# Design review: a nanobody against acanthin-2

The nanobody covers a largely hydrophobic surface of basic phospholipase A2 acanthin-2, from the death adder Acanthophis antarcticus. Aromatic and aliphatic side chains from the N-terminal helix and a short neighbouring helix form its centre, and the surrounding loops supply positive charges.

Target sequence: NLYQFGGMIQCANKGARSWLSYVNYGCYCGWGGSGTPVDELDRCCQIHDNCYGEAEKKRCGPKMTLYSWECANDVPVCNSKSACEGFVCDCDAAAAKCFAKAPYNKNNIGIGSKTRCQ

Starting nanobody: ELQLVESGGGLVQAGGSLTVSCAASGFTISSYVVGWSRQAPGKERELVAAIEPGGSTNYADTVKGRFTISRDNAKNTLYLQMNSLKPEDTAMYYCAKAKEGDPFAFDYWGQGTQVTVSG

This is the structural model for those sequences.
Amino acid sequence: NLYQFGGMIQCANKGARSWLSYVNYGCYCGWGGSGTPVDELDRCCQIHDNCYGEAEKKRCGPKMTLYSWECANDVPVCNSKSACEGFVCDCDAAAAKCFAKAPYNKNNIGIGSKTRCQ
Amino acid sequence: ELQLVESGGGLVQAGGSLTVSCAASGFTISSYVVGWSRQAPGKERELVAAIEPGGSTNYADTVKGRFTISRDNAKNTLYLQMNSLKPEDTAMYYCAKAKEGDPFAFDYWGQGTQVTVSG
Repeated sequence: NLYQFGGMIQCANKGARSWLSYVNYGCYCGWGGSGTPVDELDRCCQIHDNCYGEAEKKRCGPKMTLYSWECANDVPVCNSKSACEGFVCDCDAAAAKCFAKAPYNKNNIGIGSKTRCQ
Repeated sequence: ELQLVESGGGLVQAGGSLTVSCAASGFTISSYVVGWSRQAPGKERELVAAIEPGGSTNYADTVKGRFTISRDNAKNTLYLQMNSLKPEDTAMYYCAKAKEGDPFAFDYWGQGTQVTVSG
């Protein structure tokens, strides 16, 4: 679920940046989005949004799905075996790893205005 | 009816401290992610602190080490202790509640309390 995703984000970046930093970033991080992603981190968020879209097509509830995972040597590892749990867990783990590698640009906080993200 | 009412804002000199409060009604604050956001003139709104139902706290890098979020469940009240204040902390501070089950989606905000740091 989304609480678990927050934990994965902090696992992958070794606690360097709270999941709060990703709530309202770029065109795609946070609420749904549109337009061309503004940077690498925003592209990570777009990919994650699309992954949740695929989960919804499979009739999985990605925001609410409770999966099993662990933080192993600063890497989020999925342990769930059901199709929905495994798929959603993989969406979140991939995003957390993507976020950890991407540069964070303070100028892209809260830019979800219609102009840039259209 | 949900209400979030902020208080405790004011004028403070740089390096000073201030505590802002948020009285909540219509829901139990310990059942949701609740937090504080701020908006400076001409700037985007920024979430600065949050506390989860289980008590875990999270802070934006811009305030980590200086701000402390806490709650009093008996009074249904959220607090933000702000220390070592800087002029860039000047903003309207809003209490915020996330949707049930979605800590990334804050869906309700108070009216805000102004904090002004002169220096």

Residues are numbered sequentially along each chain, not by an antibody scheme. All structures and changes in binding described here come from computation, with no laboratory measurement behind them.

In the starting design, CDR3 lays P103 against the target's L2, Y3 and W19, and sets F104 among the target's L2, F5, I9, W19 and V23. CDR2 covers the target's S18 to L20. The binder's D61 and D102 form salt bridges with the target's R17 and K63, respectively.

## 1. G101F

G101F, in CDR3, is predicted to bind more weakly than the starting design. The glycine only grazes the target's L2, Y3, K63 and M64, and with phenylalanine the complex cannot be modelled reliably. The ring may lack room, or the loop may need a backbone shape that glycine allows. The starting design remains the running best.

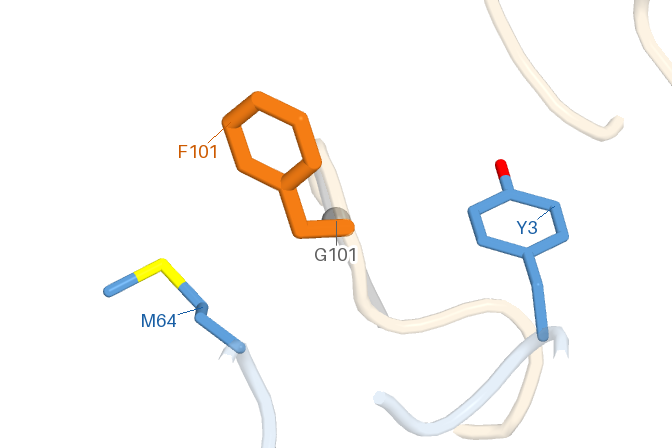
G101F near the target's Y3 and M64, with the old side chain in gray, the new one in orange and target residues in blue. In every panel, a dashed line is a polar contact in that particular model; the text follows the consensus of the predictions, so the two can differ.

## 2. N58G and A105N

This candidate combines N58G in CDR2 with A105N in CDR3, and the predicted effect is neutral. N58 hydrogen-bonds to the target's S18 and W19 and rests against W19 and L20, whereas glycine keeps only faint contact. At position 105, asparagine turns a marginal approach to the target's W31 into a hydrogen bond and close packing. Gains and losses may cancel, or both may matter little. Neither mutation is kept.

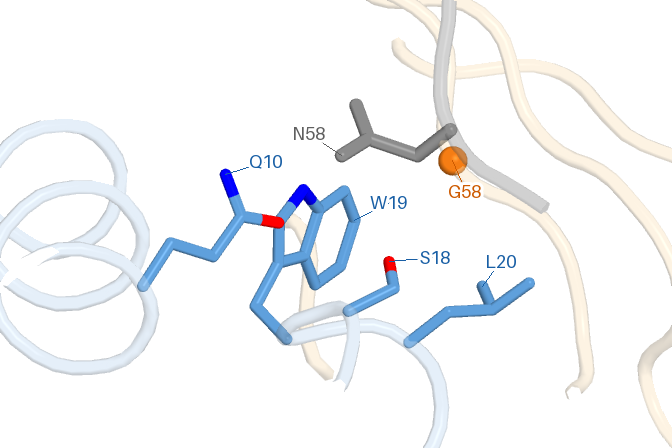
N58G beside the target's Q10, S18, W19 and L20.

## 3. Y59F

Y59F, in CDR2, is predicted to be slightly helpful. The mutation removes a hydroxyl and keeps the ring, which only skims the target's S18 and L20 in either form. Elsewhere, the binder's E52 comes to rest on the target's Y3. The local contacts do not explain the small gain, which may be indirect. This candidate becomes the running best.

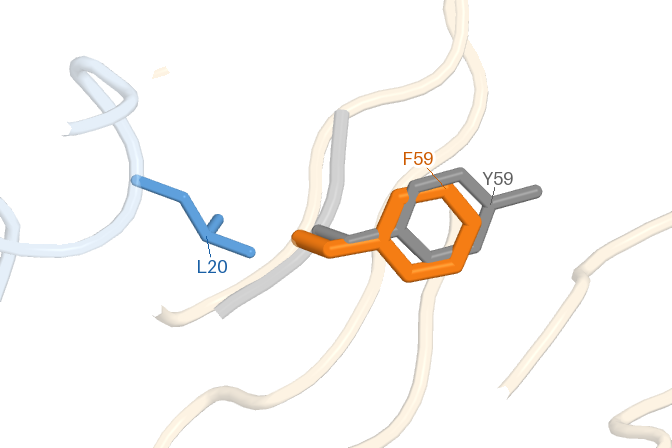
Y59F beside the target's L20.

## 4. N58G

N58G alone, on the F59 background, is predicted to be harmless but no help. Removing the amide costs the hydrogen bonds to the target's S18 and W19. In exchange, the backbone of the binder's F59 bonds to S18, and the binder's A50 and P53 meet the target's W19 and Y3, respectively. These neighbours seem to compensate for the missing side chain. The running best keeps N58.

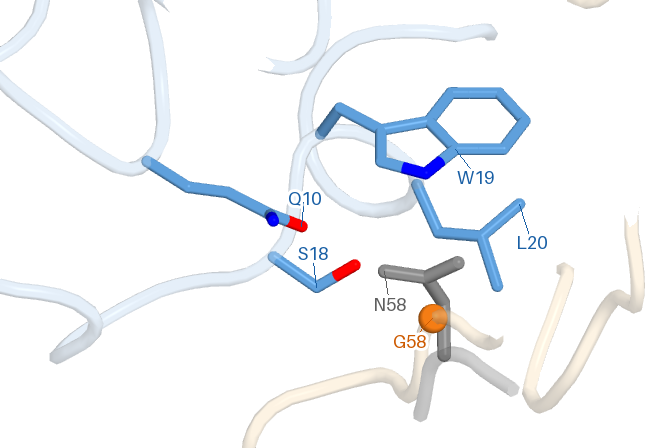
N58G with the target's Q10, S18, W19 and L20 around it.

## 5. F59L and P103V

With F59L in CDR2 and P103V in CDR3, the nanobody is predicted to bind far more weakly. Beforehand, F59 lies at the fringe of the interface and P103 presses on the target's L2, Y3 and W19. Afterwards, no dependable binding arrangement emerges. A β-branched valine could distort CDR3, or CDR2 could need its aromatic ring, but the two effects cannot be separated. Both mutations are dropped.

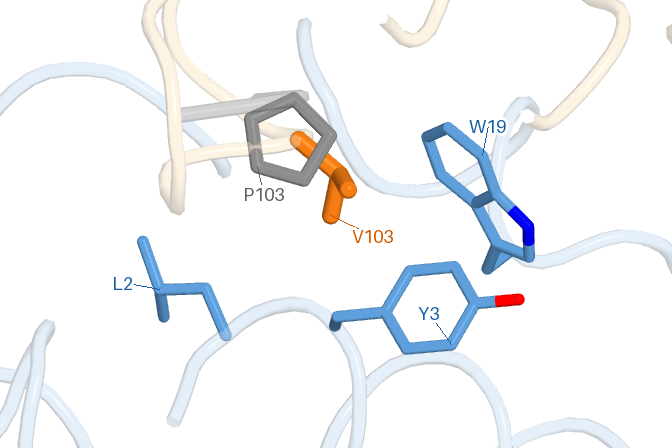
P103V facing the target's L2, Y3 and W19.

## 6. P103L

The predicted effect of P103L is positive. Leucine covers the same target residues as proline, L2, Y3 and W19, while CDR2 adjusts: the binder's A50 shifts from the target's L20 to W19, its P53 replaces E52 against the target's Y3, and its N58 settles against the target's S18. A larger, more flexible hydrophobic residue may seat this version of the nanobody better. L103 joins F59 in the running best.

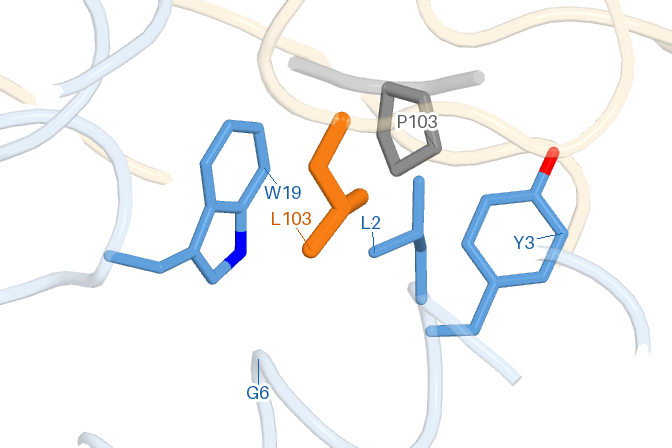
P103L among the target's L2, Y3, G6 and W19.

## 7. N58H

N58H leaves predicted binding about the same. Histidine preserves asparagine's packing and its hydrogen bond to the target's S18, and adds bonds to the target's Q10 and W19. Contacts also form with the target's A16 and W31, but the binder's D102 loses its salt bridge, and its A50 and P53 lose their new packing. Extra hydrogen bonds need not bring a net gain, since polar groups must give up water to make them. The running best is unchanged.

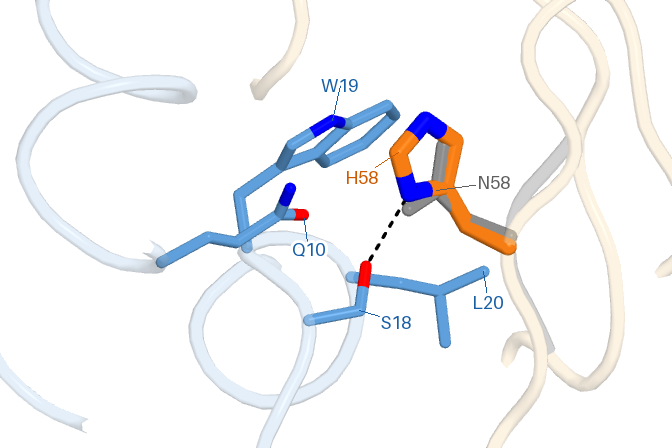
N58H next to the target's Q10, S18, W19 and L20.

## 8. V33T and N58G

V33T in CDR1, together with N58G, is predicted to bind more tightly. Both positions lose direct contact: threonine only brushes the target's Y3 and W19, where valine lies snugly, and glycine gives up asparagine's hold on the target's S18 to L20. Meanwhile, the binder's S56 hydrogen-bonds to the target's W19 in place of E52, which now leans on the target's Y3, and the binder's F59 backbone bonds to the target's S18.

CDR2 may fit the surface better as a whole. Because N58G is neutral on an earlier background and V33T is never tested alone, the credit belongs to the pair. Both are carried forward.

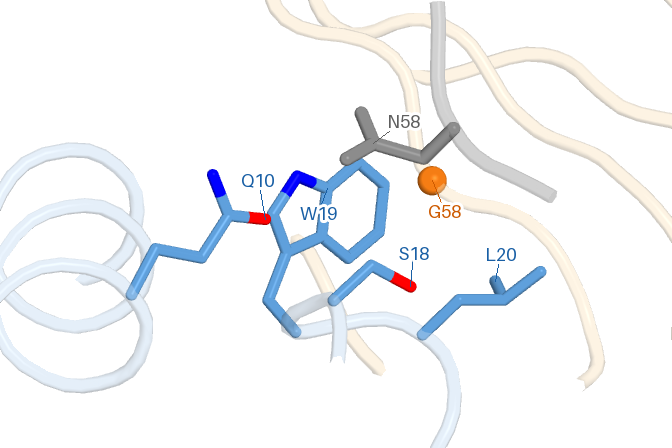
N58G opposite the target's Q10, S18, W19 and L20.

## 9. G58S

G58S is predicted to be very harmful. Glycine sits lightly against the target's S18, W19 and L20, and with serine the nanobody's placement becomes uncertain. Size alone is not the explanation, because the larger asparagine and histidine are tolerated alongside V33. Perhaps the arrangement adopted with T33 depends on glycine's close approach or backbone freedom. G58 stays.

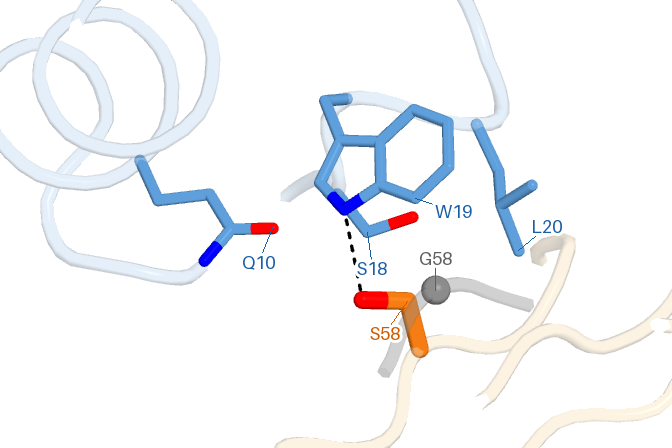
G58S near the target's Q10, S18, W19 and L20.

## 10. F59Y

Restoring tyrosine through F59Y has a negative predicted effect. The backbone hydrogen bond to the target's S18 survives, and the binder's E44 gains packing against the target's K114. The losses fall in CDR3, where D102 gives up its salt bridge to the target's K63 and F104 withdraws from the target's Y22 and G30. How a hydroxyl acts at that distance is unclear, but the result agrees with the earlier preference for phenylalanine, which is retained.

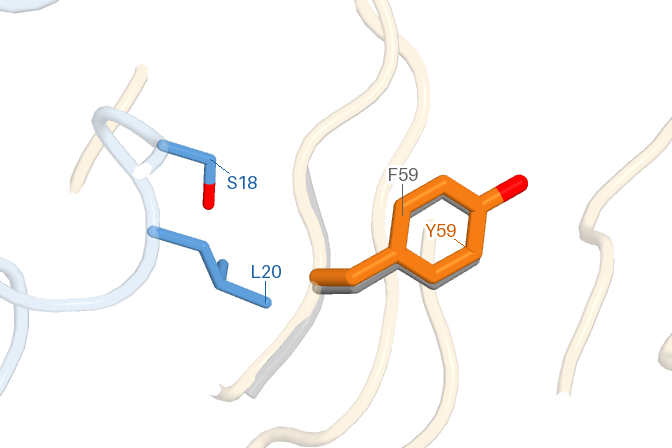
F59Y alongside the target's S18 and L20.

## 11. A105W

The CDR3 mutation A105W is predicted to be harmful. Tryptophan lies against the target's W31, which alanine scarcely reaches. However, the binder's S56 loses its hydrogen bond to the target's W19, and its F104 parts from the target's G30. Fitting a bulky ring at the edge may disturb more useful contacts near the centre. The running best keeps A105.

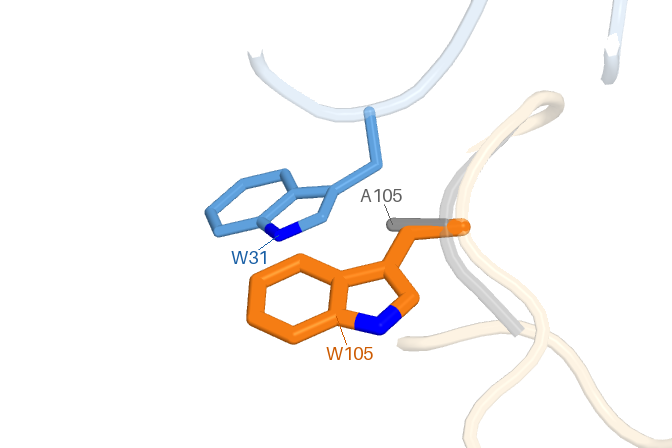
A105W beside the target's W31.

## 12. G58S and F59Y

Combining G58S and F59Y gives a strongly negative predicted effect. In the running best, these residues lie along the target's S18 to L20, with a backbone hydrogen bond to S18. The mutant yields no trustworthy complex to compare. Each mutation is unfavorable alone on this background, and tyrosine evidently does not rescue serine. Neither is adopted.

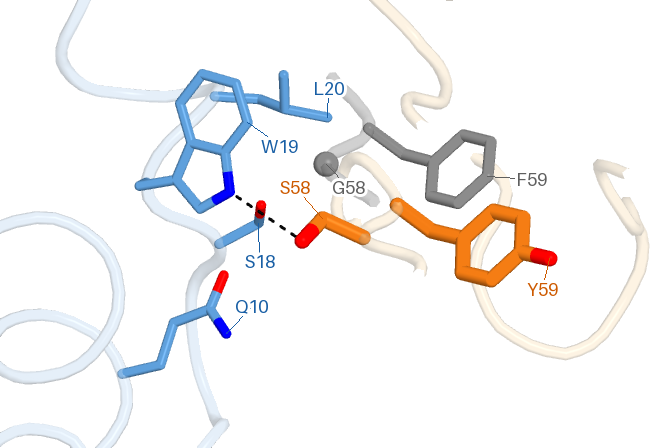
G58S and F59Y with the target's Q10, S18, W19 and L20.

## 13. E52Y

With E52Y in CDR2, the candidate is predicted to bind much more weakly. Glutamate rests on the target's Y3, and tyrosine extends that contact to W19. Yet the binder's S56 loses its bond to W19, its F104 leaves the target's F5, and its E44 loses a salt bridge to the target's K114. Such scattered losses suggest that the ring pushes the nanobody out of position. E52 is retained.

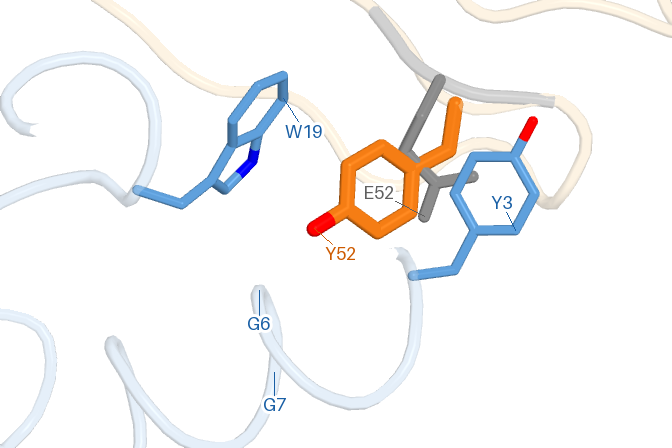
E52Y near the target's Y3, G6, G7 and W19.

## 14. L103P

L103P restores the original proline and is predicted to be helpful. Position 103 still contacts the target's L2, Y3 and W19, but the adjacent F104 trades the target's Y22 and G30 for I9 and W19. The binder's A50 gains the target's L20, while its S56 loses the bond to W19, so that bond appears dispensable.

Leucine is favored with V33 and N58, and proline with T33 and G58. The better residue therefore seems to depend on how the other loops sit, and here proline's rigidity may help to position F104. This candidate becomes the running best.

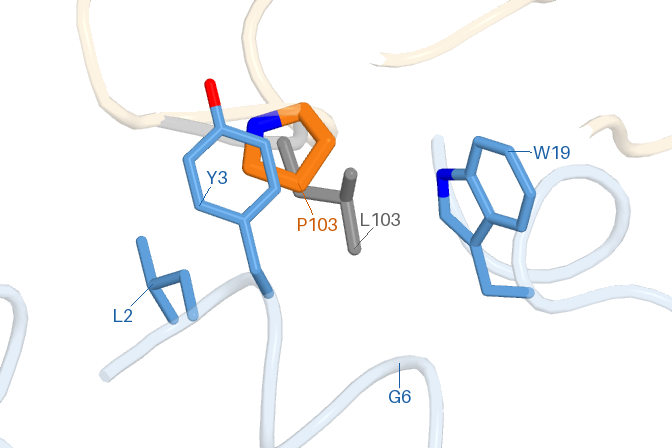
L103P against the target's L2, Y3, G6 and W19.

## The resulting design and the target's preferences

The best design overall carries V33T, N58G and Y59F. It is predicted to bind far more tightly than the start, and its interface is modelled with confidence.

Final nanobody: ELQLVESGGGLVQAGGSLTVSCAASGFTISSYTVGWSRQAPGKERELVAAIEPGGSTGFADTVKGRFTISRDNAKNTLYLQMNSLKPEDTAMYYCAKAKEGDPFAFDYWGQGTQVTVSG

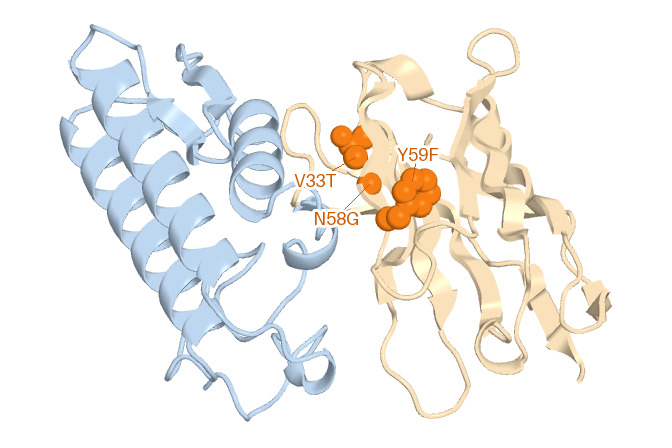
The whole final complex, with the target in pale blue, the binder in pale orange and side chains that differ from the start as orange spheres.

The predictions favor a hydrophobic centre with acidic residues around it. The binder's P103 and F104 cover the target's N-terminal helix and W19, its E52 and P53 rest on the target's Y3, and its L47, A50 and F106 cover the patch around the target's L20 and V23. At the rim, the binder's E44, D61 and D102 pair with the target's K114, R17 and K63. Of these binder positions, only 52 and 103 are varied, so the case for the others rests on modelled contacts.

Among the binder residues tested, the predictions favor threonine at 33 paired with glycine at 58, phenylalanine at 59 and, in that setting, proline at 103. They argue against serine at 58 in this design, and against large aromatics at 52, 101 or 105, even where the ring adds a contact of its own.